# Mutations in a nanobody directed at a FeoA-like protein

The target was ferrous iron transporter FeoA-like domain-containing protein.

Target sequence: MLGSPTNIKQTKGFEMNEKTLDFIEPDTSVKILKVAGQKSSRKRILDMGLTPGTRVDVVRRAPLGDPVEFKLKGYNLSLRKREAETVLVEIVE

Starting nanobody: QLQLVESGGGLVQAGGSMRLSCAASRNFDFDIVGWHRQAPGKQRELVAKILRDTPEYADSVKGRFTISRDNTKNTVYLQMNSLKVEDTAVYYCAAFSQRSNTTYWGQGTQVTVSS

The predicted pose of the binder on its target:
């Protein structure tokens, strides 16, 4: 098995190892990088306020991992796991 | 154990087309799959990736390259059209799993574009 190469050009927001919102543990804060997926579902997620640059706190998950509850801009928002899978994030602090 | 195997590289004239393939040695659920390239003396750079069914491209290849994924075959493809001499590089398939927090790499395939 080949190991990871050490000389990779870094371009923020365009990398292989970006994390998705559904995988972030509760009590973790993230910043939205971008939203992927089909045009209509992406628009719905962006209209909910999950826009690039927005800080989101992961509050809790239901026992089966779906839905996941988030806090942003002073309100709570629940997403299904497959919706959160399309939201690319970076962990803050 | 888990391996990514690239195929389809070779020599092609400028303006031509070439399709690269990358097959996983066993069924594995990757979150992001993509292609990097490395020209001599340069850093390895991401040129295309796909998250689920959403592709994204480097500006240098946008409109000319198309990434696609066939999950039933555990295979990802890179269709390269309107090839330029500047596209000459070793192309590496990569796959990222959040579950294992690991990026898996192929051994690379040479693409040479002649003028």
């Amino acid at each position: 098995m080949l190991g990871s190469p050490t000389n990779i050009k870094q371009t923020k927001g365009f990398e292989m190892n970006e994390k998705t919102l559904d995988f972030i543990e509760p009590d973790t804060s993230v910043k939205i990088l971008k939203v992927a997926g089909q045009k209509s579902s992406r628009k719905r997620i962006l209209d909910m306020g999950l826009t690039p640059g927005t800080r989101v706190d992961v509050v809790r998950r239901a026992p089966l991992g779906d839905p996941v509850e988030f806090k942003l801009k002073g309100y709570n928002l629940s997403l299904r796991k497959r919706e959160a899978e399309t939201v690319l994030v970076e962990i803050v602090e | 154990q888990l391996q990514l195997v690239e195929s389809g590289g070779g020599l092609v004239q400028a303006g031509g087309s070439m399709r690269l393939s990358c097959a996983a040695s066993r069924n594995f659920d990757f979150d992001i799959v993509g292609w990097h390239r490395q020209a001599p003396g340069k850093q390895r750079e991401l040129v295309a990736k796909i998250l689920r069914d959403t592709p994204e491209y480097a500006d240098s290849v946008k409109g000319r390259f198309t990434i696609s994924r066939d999950n039933t075959k555990n295979t990802v493809y890179l269709q390269m059209n309107s090839l330029k001499v500047e596209d000459t590089a070793v192309y590496y398939c990569a796959a990222f799993s959040q579950r294992s927090n690991t990026t898996y790499w192929g051994q690379g395939t040479q693409v040479t574009v002649s003028s």

All structures and outcomes below were predicted by computation, and none was measured in the laboratory.

## Round 1: F96L/Q98V

Both mutations lay in the nanobody's CDR3 loop. F96 had rested against target M16 and N17, while Q98 had touched target K19 and F23 and hydrogen-bonded to T20. With F96L/Q98V applied, predicted binding was greatly reduced, and the starting design remained the reference. No reliable binding pose emerged, and the effects of the two mutations could not be separated.

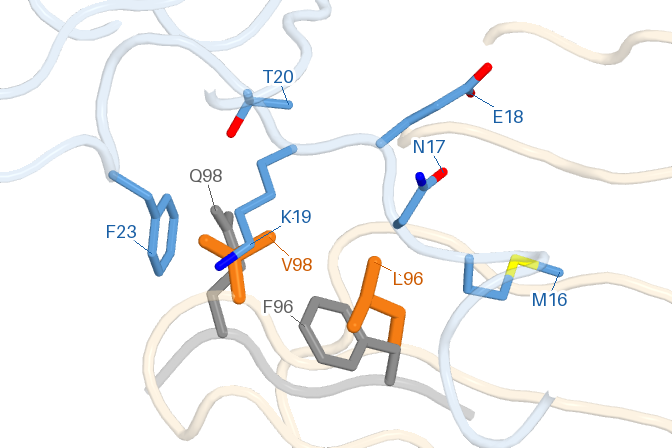
F96L/Q98V beside target M16, N17, K19, T20 and F23, with old side chains gray, new ones orange and target residues blue. These views use one predicted model apiece and draw its polar contacts as dashes; the text goes by what most predictions agree on, which may be fewer bonds.

## Round 2: Q98I

Q98I alone replaced the glutamine that had hydrogen-bonded to both the backbone and side chain of target T20. The variant's predicted binding fell far below that of the reference. It could not be placed confidently on the target. Isoleucine lacks glutamine's amide and branches at the β-carbon, next to the backbone, so lost hydrogen bonds and an awkward shape may both have contributed.

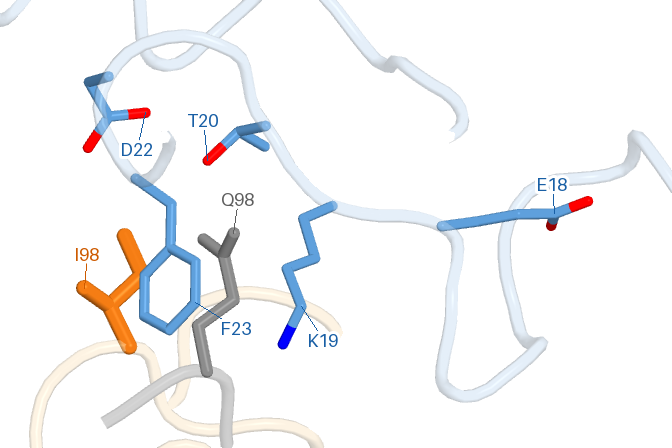
Q98I near target K19, T20 and F23.

## Round 3: A94L/Y104I

In CDR3, A94 had touched target M16, whereas Y104 had no persistent partner. The A94L/Y104I variant showed much poorer predicted binding and was dropped. Its pose was uncertain. Leucine may have crowded target M16 where a methyl group had fitted, although neither mutation was examined alone.

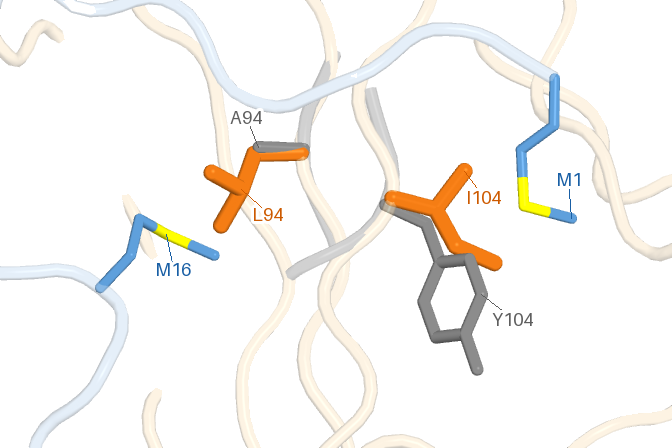
A94L/Y104I laid onto the reference pose, with target M1 and M16.

## Round 4: Y104H

Y104H put a smaller ring at a CDR3 position without lasting target contacts. The mutation was predicted to be roughly neutral for binding and was not kept. Histidine likewise found no regular partner, which probably explained the tolerance. Elsewhere, nanobody E56 lost its packing against target K34.

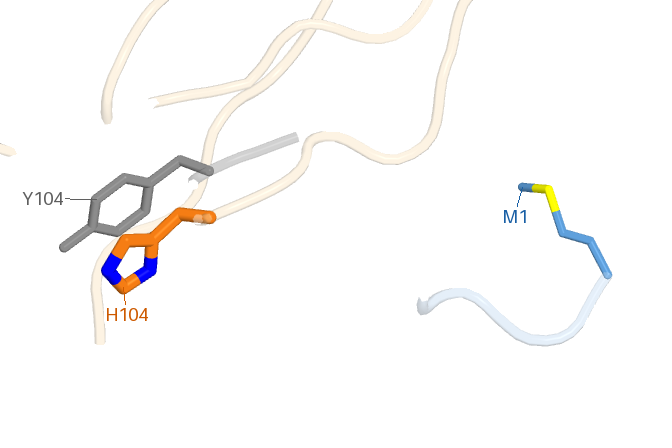
Y104H with target M1.

## Round 5: I32Y/E56F

I32 in CDR1 had contacted target M16 and E18. E56 in CDR2 had lain against target F14 and K34, forming a salt bridge with the latter. With I32Y/E56F applied, modelled binding was sharply reduced, and the reference stood. No dependable pose was obtained. Tyrosine may have been too bulky beside target M16, but the phenylalanine could also have been responsible.

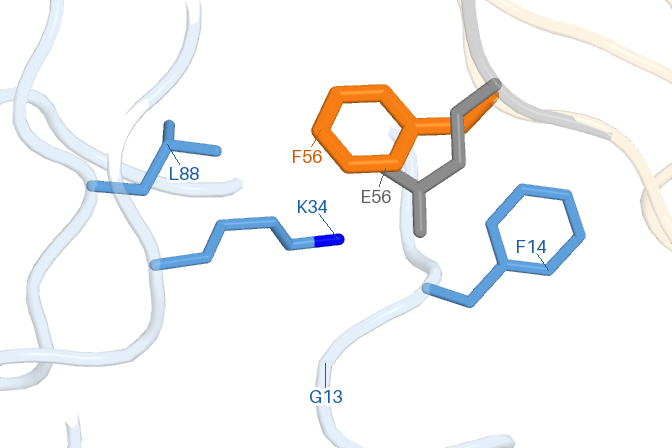
E56F laid onto the reference pose, near target F14, K34 and L88.

## Round 6: Y104R

Y104R introduced a positive charge in place of the CDR3 tyrosine, which had no firm hold on the target. The variant's predicted binding paralleled that of the reference, which was retained. Arginine also stayed unengaged, suggesting a peripheral position. Nanobody Q98 gained packing against target T20, while nanobody L51 and A94 lost contact with target T20 and M16, respectively.

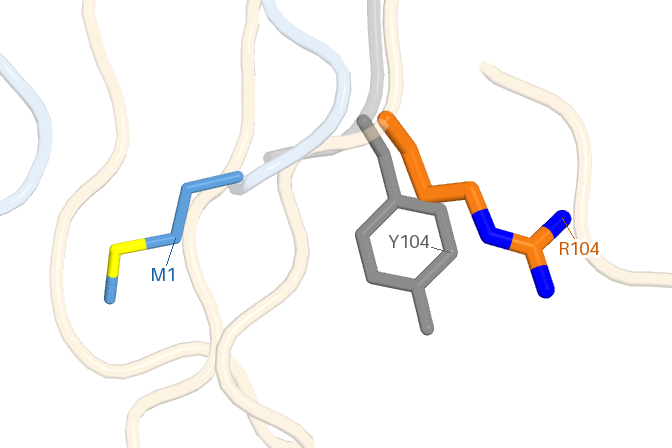
Y104R with target M1.

## Round 7: F96G

F96G removed the CDR3 ring that had lain against target M16 and N17. The variant showed poorer predicted binding and was set aside. Its placement was unresolved, but glycine probably left the methionine less covered and made the loop more flexible.

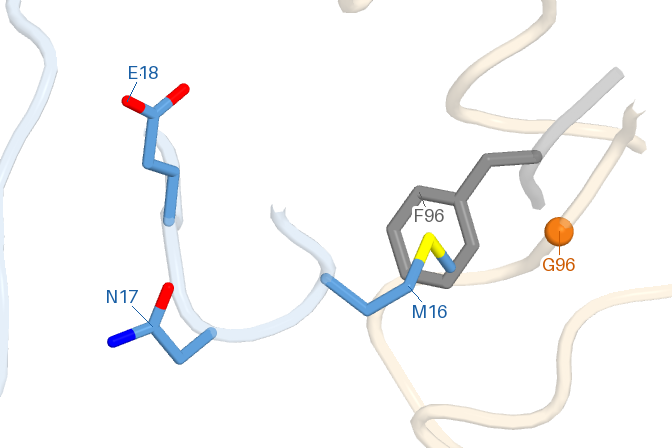
F96G beside target M16, N17 and E18.

## Round 8: E56M

E56M replaced the CDR2 glutamate that had touched target F14 and formed a salt bridge with K34. The mutation was predicted to stabilize binding, and the variant became the reference. M56 packed against target F14, K34 and A36. Nanobody I32 lost contact with target E18, and nanobody T54 lost its packing with target A36 and its hydrogen bond to G37. A flexible, nonpolar chain apparently suited the target's phenylalanine ring and the hydrocarbon part of its lysine better than a carboxylate did.

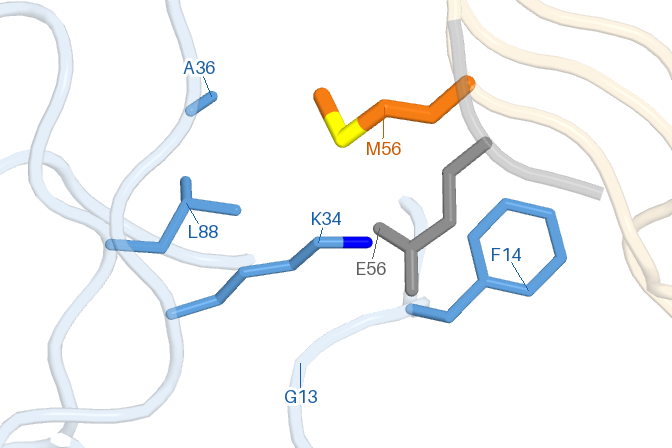
E56M among target F14, K34, A36 and L88.

## Round 9: K49Q

K49 in CDR2 had packed against target F14, hydrogen-bonded to the E15 backbone and formed a salt bridge with E18. With K49Q applied, predicted binding was far weaker than that of the new reference. No trustworthy pose was found. The shorter, uncharged glutamine presumably could not reproduce this combination of interactions.

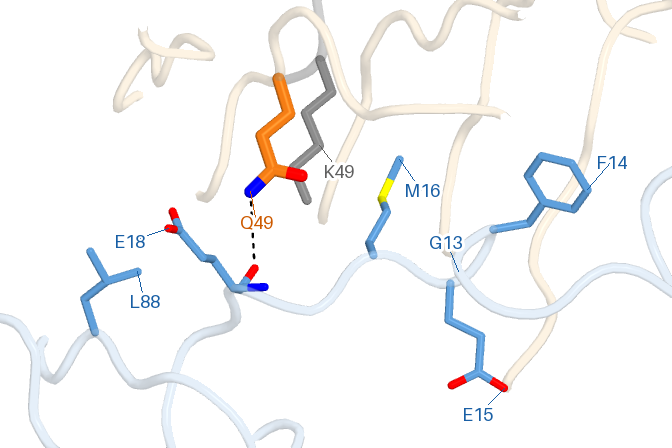
K49Q near target F14, E15 and E18.

## Round 10: T54Y/Q98F

T54 in CDR2 had only grazed target A36 and G37, while Q98 in CDR3 had hydrogen-bonded to target T20 and touched F23. The T54Y/Q98F variant outperformed the reference in predicted binding, and both mutations were carried forward with E56M.

Y54 packed against target G37 and T86. F98 contacted target K19, T20 and F23, with a backbone hydrogen bond to K19. Nanobody R52 switched its salt bridge from target E85 to D22 and gained a hydrogen bond to T20, while nanobody N101 lost its bond to target K19. Broader aromatic packing may have outweighed the lost polar contacts, although neither mutation could be credited alone.

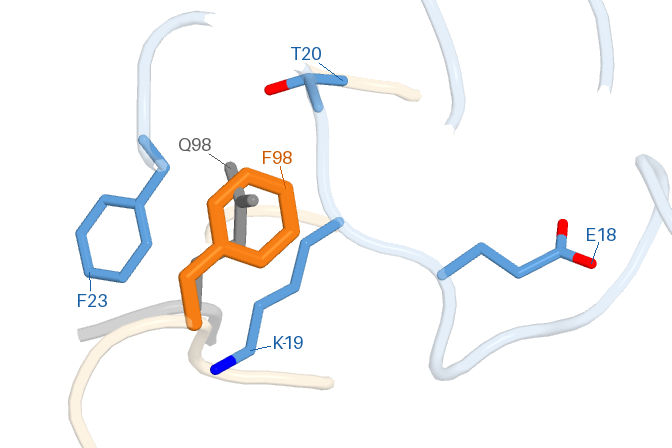
Q98F beside target K19, T20 and F23.

## Round 11: K49G

K49G removed the CDR2 side chain that had engaged target F14, E15 and E18. The variant showed much poorer computed binding than the reference and had no well-defined pose. As with glutamine, the result suggested that this site needed lysine's reach and charged tip.

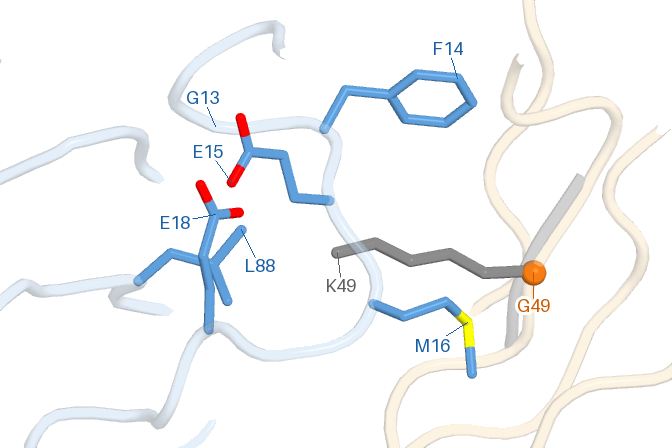
K49G laid onto the reference pose, with target F14, E15 and E18.

## Round 12: I32V/F98L

Nanobody I32 had touched target M16, and nanobody F98 had spanned target K19, T20 and F23. Together, I32V/F98L was predicted to be about neutral for binding and was not adopted. V32 still reached target M16, and L98 still packed against target K19 and F23, which may have sufficed. Nanobody K49 lost its packing with target F14 and its salt bridge to E18; the contacts did not explain why this cost so little.

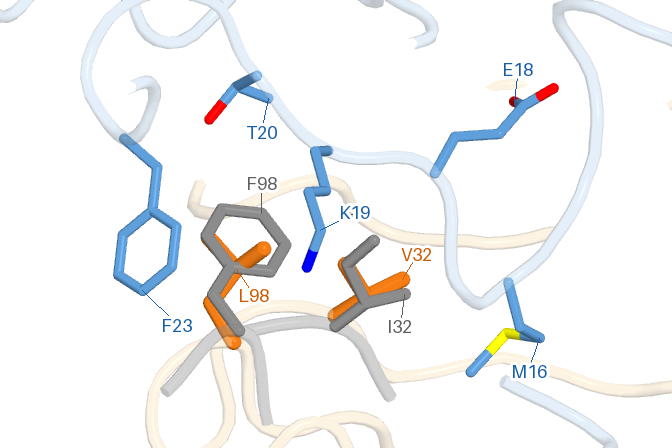
I32V/F98L near target M16, K19, T20 and F23.

## Round 13: F96L/F98V

In CDR3, F96 had contacted target M16, N17 and K19, and F98 had contacted target K19, T20 and F23. With F96L/F98V applied, expected binding was greatly reduced, so both rings were retained. L96 no longer reached target K19, and V98 lost target T20 and the backbone hydrogen bond. A salt bridge between nanobody D53 and target R82 also disappeared. Since leucine at 98 had been tolerated with the same partners as valine, the likely causes were β-branching there, the missing ring at 96, or both.

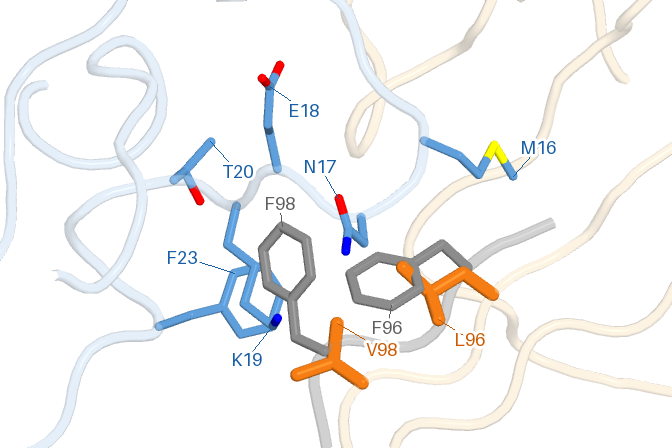
F96L/F98V beside target M16, N17, K19, T20 and F23.

## Round 14: R52Y/Y54V

In CDR2, R52 had formed a hydrogen bond with target T20 and a salt bridge with D22, and had touched E85. Nanobody Y54 had rested on target G37 and T86. The R52Y/Y54V variant underperformed the reference in predicted binding by a wide margin. It gave no reliable pose. Loss of the charge pair, the ring at 54, or both could have accounted for this.

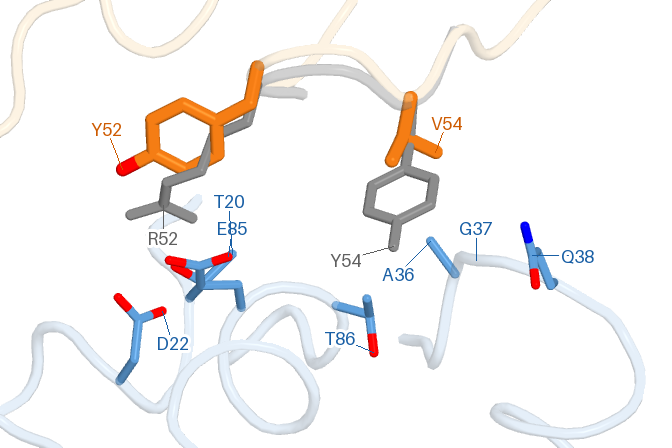
R52Y/Y54V laid onto the reference pose, with target T20, D22, G37, E85 and T86.

## Round 15: F96G

F96G was repeated in the current reference, where the CDR3 ring had touched target M16, N17 and K19. The variant showed far poorer predicted binding and was discarded. The nanobody adopted a different pose, with G96 merely brushing target F14. The ring therefore seemed to help fix the nanobody's orientation.

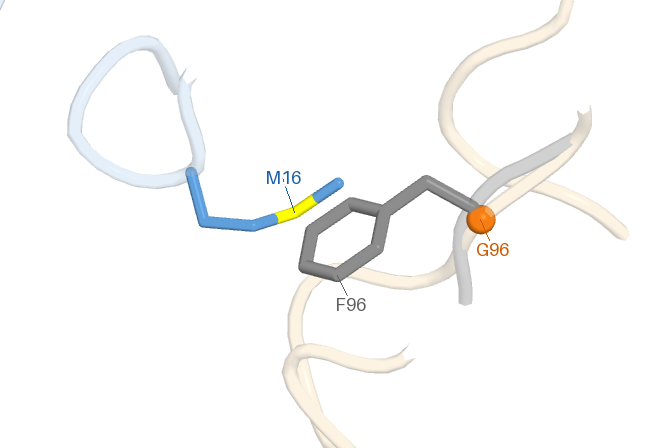
F96G near target M16, with the reference nanobody laid onto the new pose.

## Round 16: L51I/F96L

L51 in CDR2 had packed against target T20 and L88, and F96 in CDR3 against target M16, N17 and K19. L51I/F96L was predicted to be strongly destabilizing for binding and was not kept. I51 preserved both contacts, but L96 reached only target M16. Nanobody F98 lost its backbone hydrogen bond and its packing with target T20, and nanobody D53 lost its salt bridge to target R82. This pattern pointed toward F96L, without excluding an effect of L51I.

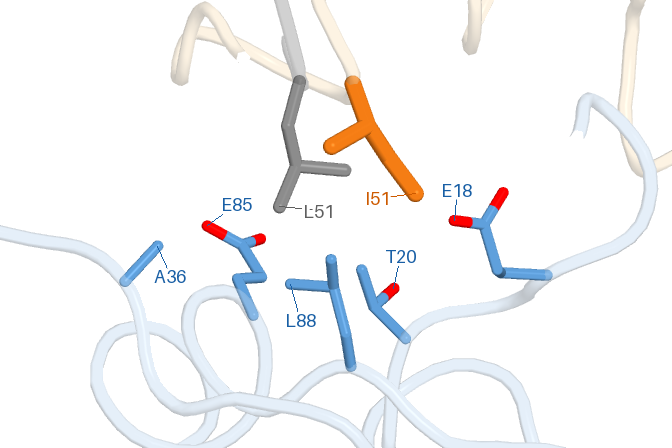
L51I near target T20 and L88.

## Round 17: I32L/K49H

I32 in CDR1 had touched target M16, and K49 in CDR2 had engaged target F14, E15 and E18. With I32L/K49H applied, predicted binding dropped far below that of the reference. No pose could be assigned with confidence. Histidine, shorter than lysine and mostly uncharged, probably shared the shortcomings of the other replacements at 49, though I32L may have contributed.

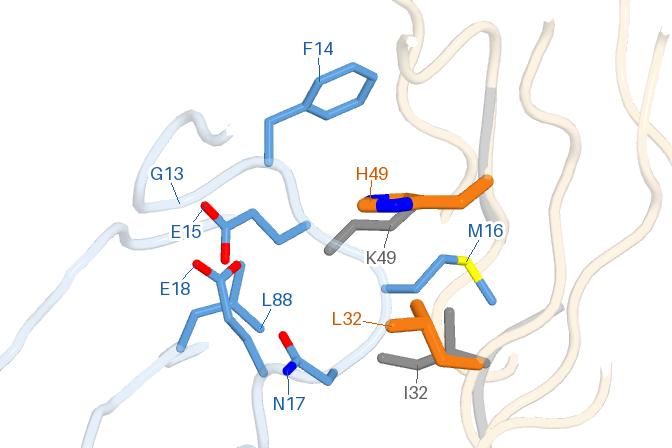
I32L/K49H laid onto the reference pose, with target F14, E15, M16 and E18.

## Final design and target preferences

The best design was E56M/T54Y/Q98F, from round 10. Its predicted binding was far better than that of the starting nanobody, and its interface was modelled with moderate confidence.

Final sequence: QLQLVESGGGLVQAGGSMRLSCAASRNFDFDIVGWHRQAPGKQRELVAKILRDYPMYADSVKGRFTISRDNTKNTVYLQMNSLKVEDTAVYYCAAFSFRSNTTYWGQGTQVTVSS

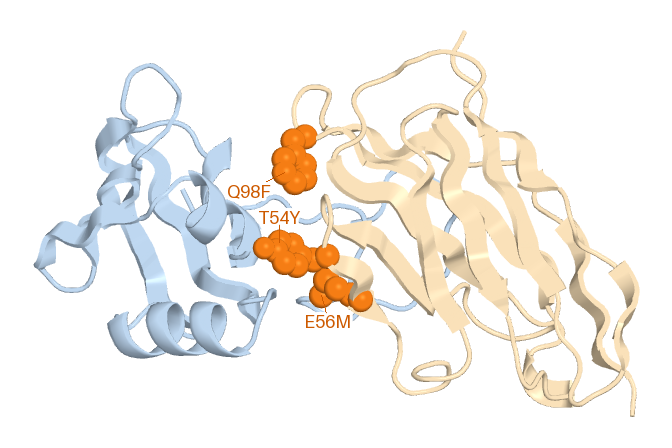
The final complex, with the target pale blue, the nanobody pale orange and the side chains of Y54, M56 and F98 as orange spheres.

The predictions favored a nanobody that surrounded the target loop from F14 to T20. They supported lysine at nanobody position 49, facing target F14, E15 and E18, and phenylalanine at 96, against target M16. Nanobody I32, H36, L46 and A94 lined the same methionine. Framework residues Q43, R44, E45 and W105 held the target segment from P5 to K9 but were never varied.

Predicted gains came from added packing around this core: methionine at nanobody position 56, beside target F14, K34 and L88, and aromatic residues introduced together at 54 and 98. Nanobody R52 and D53 supplied complementary charges for target D22 and R82, while histidine or arginine at nanobody position 104 offered no advantage.

The predictions disfavored replacing nanobody K49, shrinking F96 or placing a β-branched residue at 98. Larger side chains at 32 or 94 and removal of R52 also appeared unfavorable, although that evidence came only from paired mutations.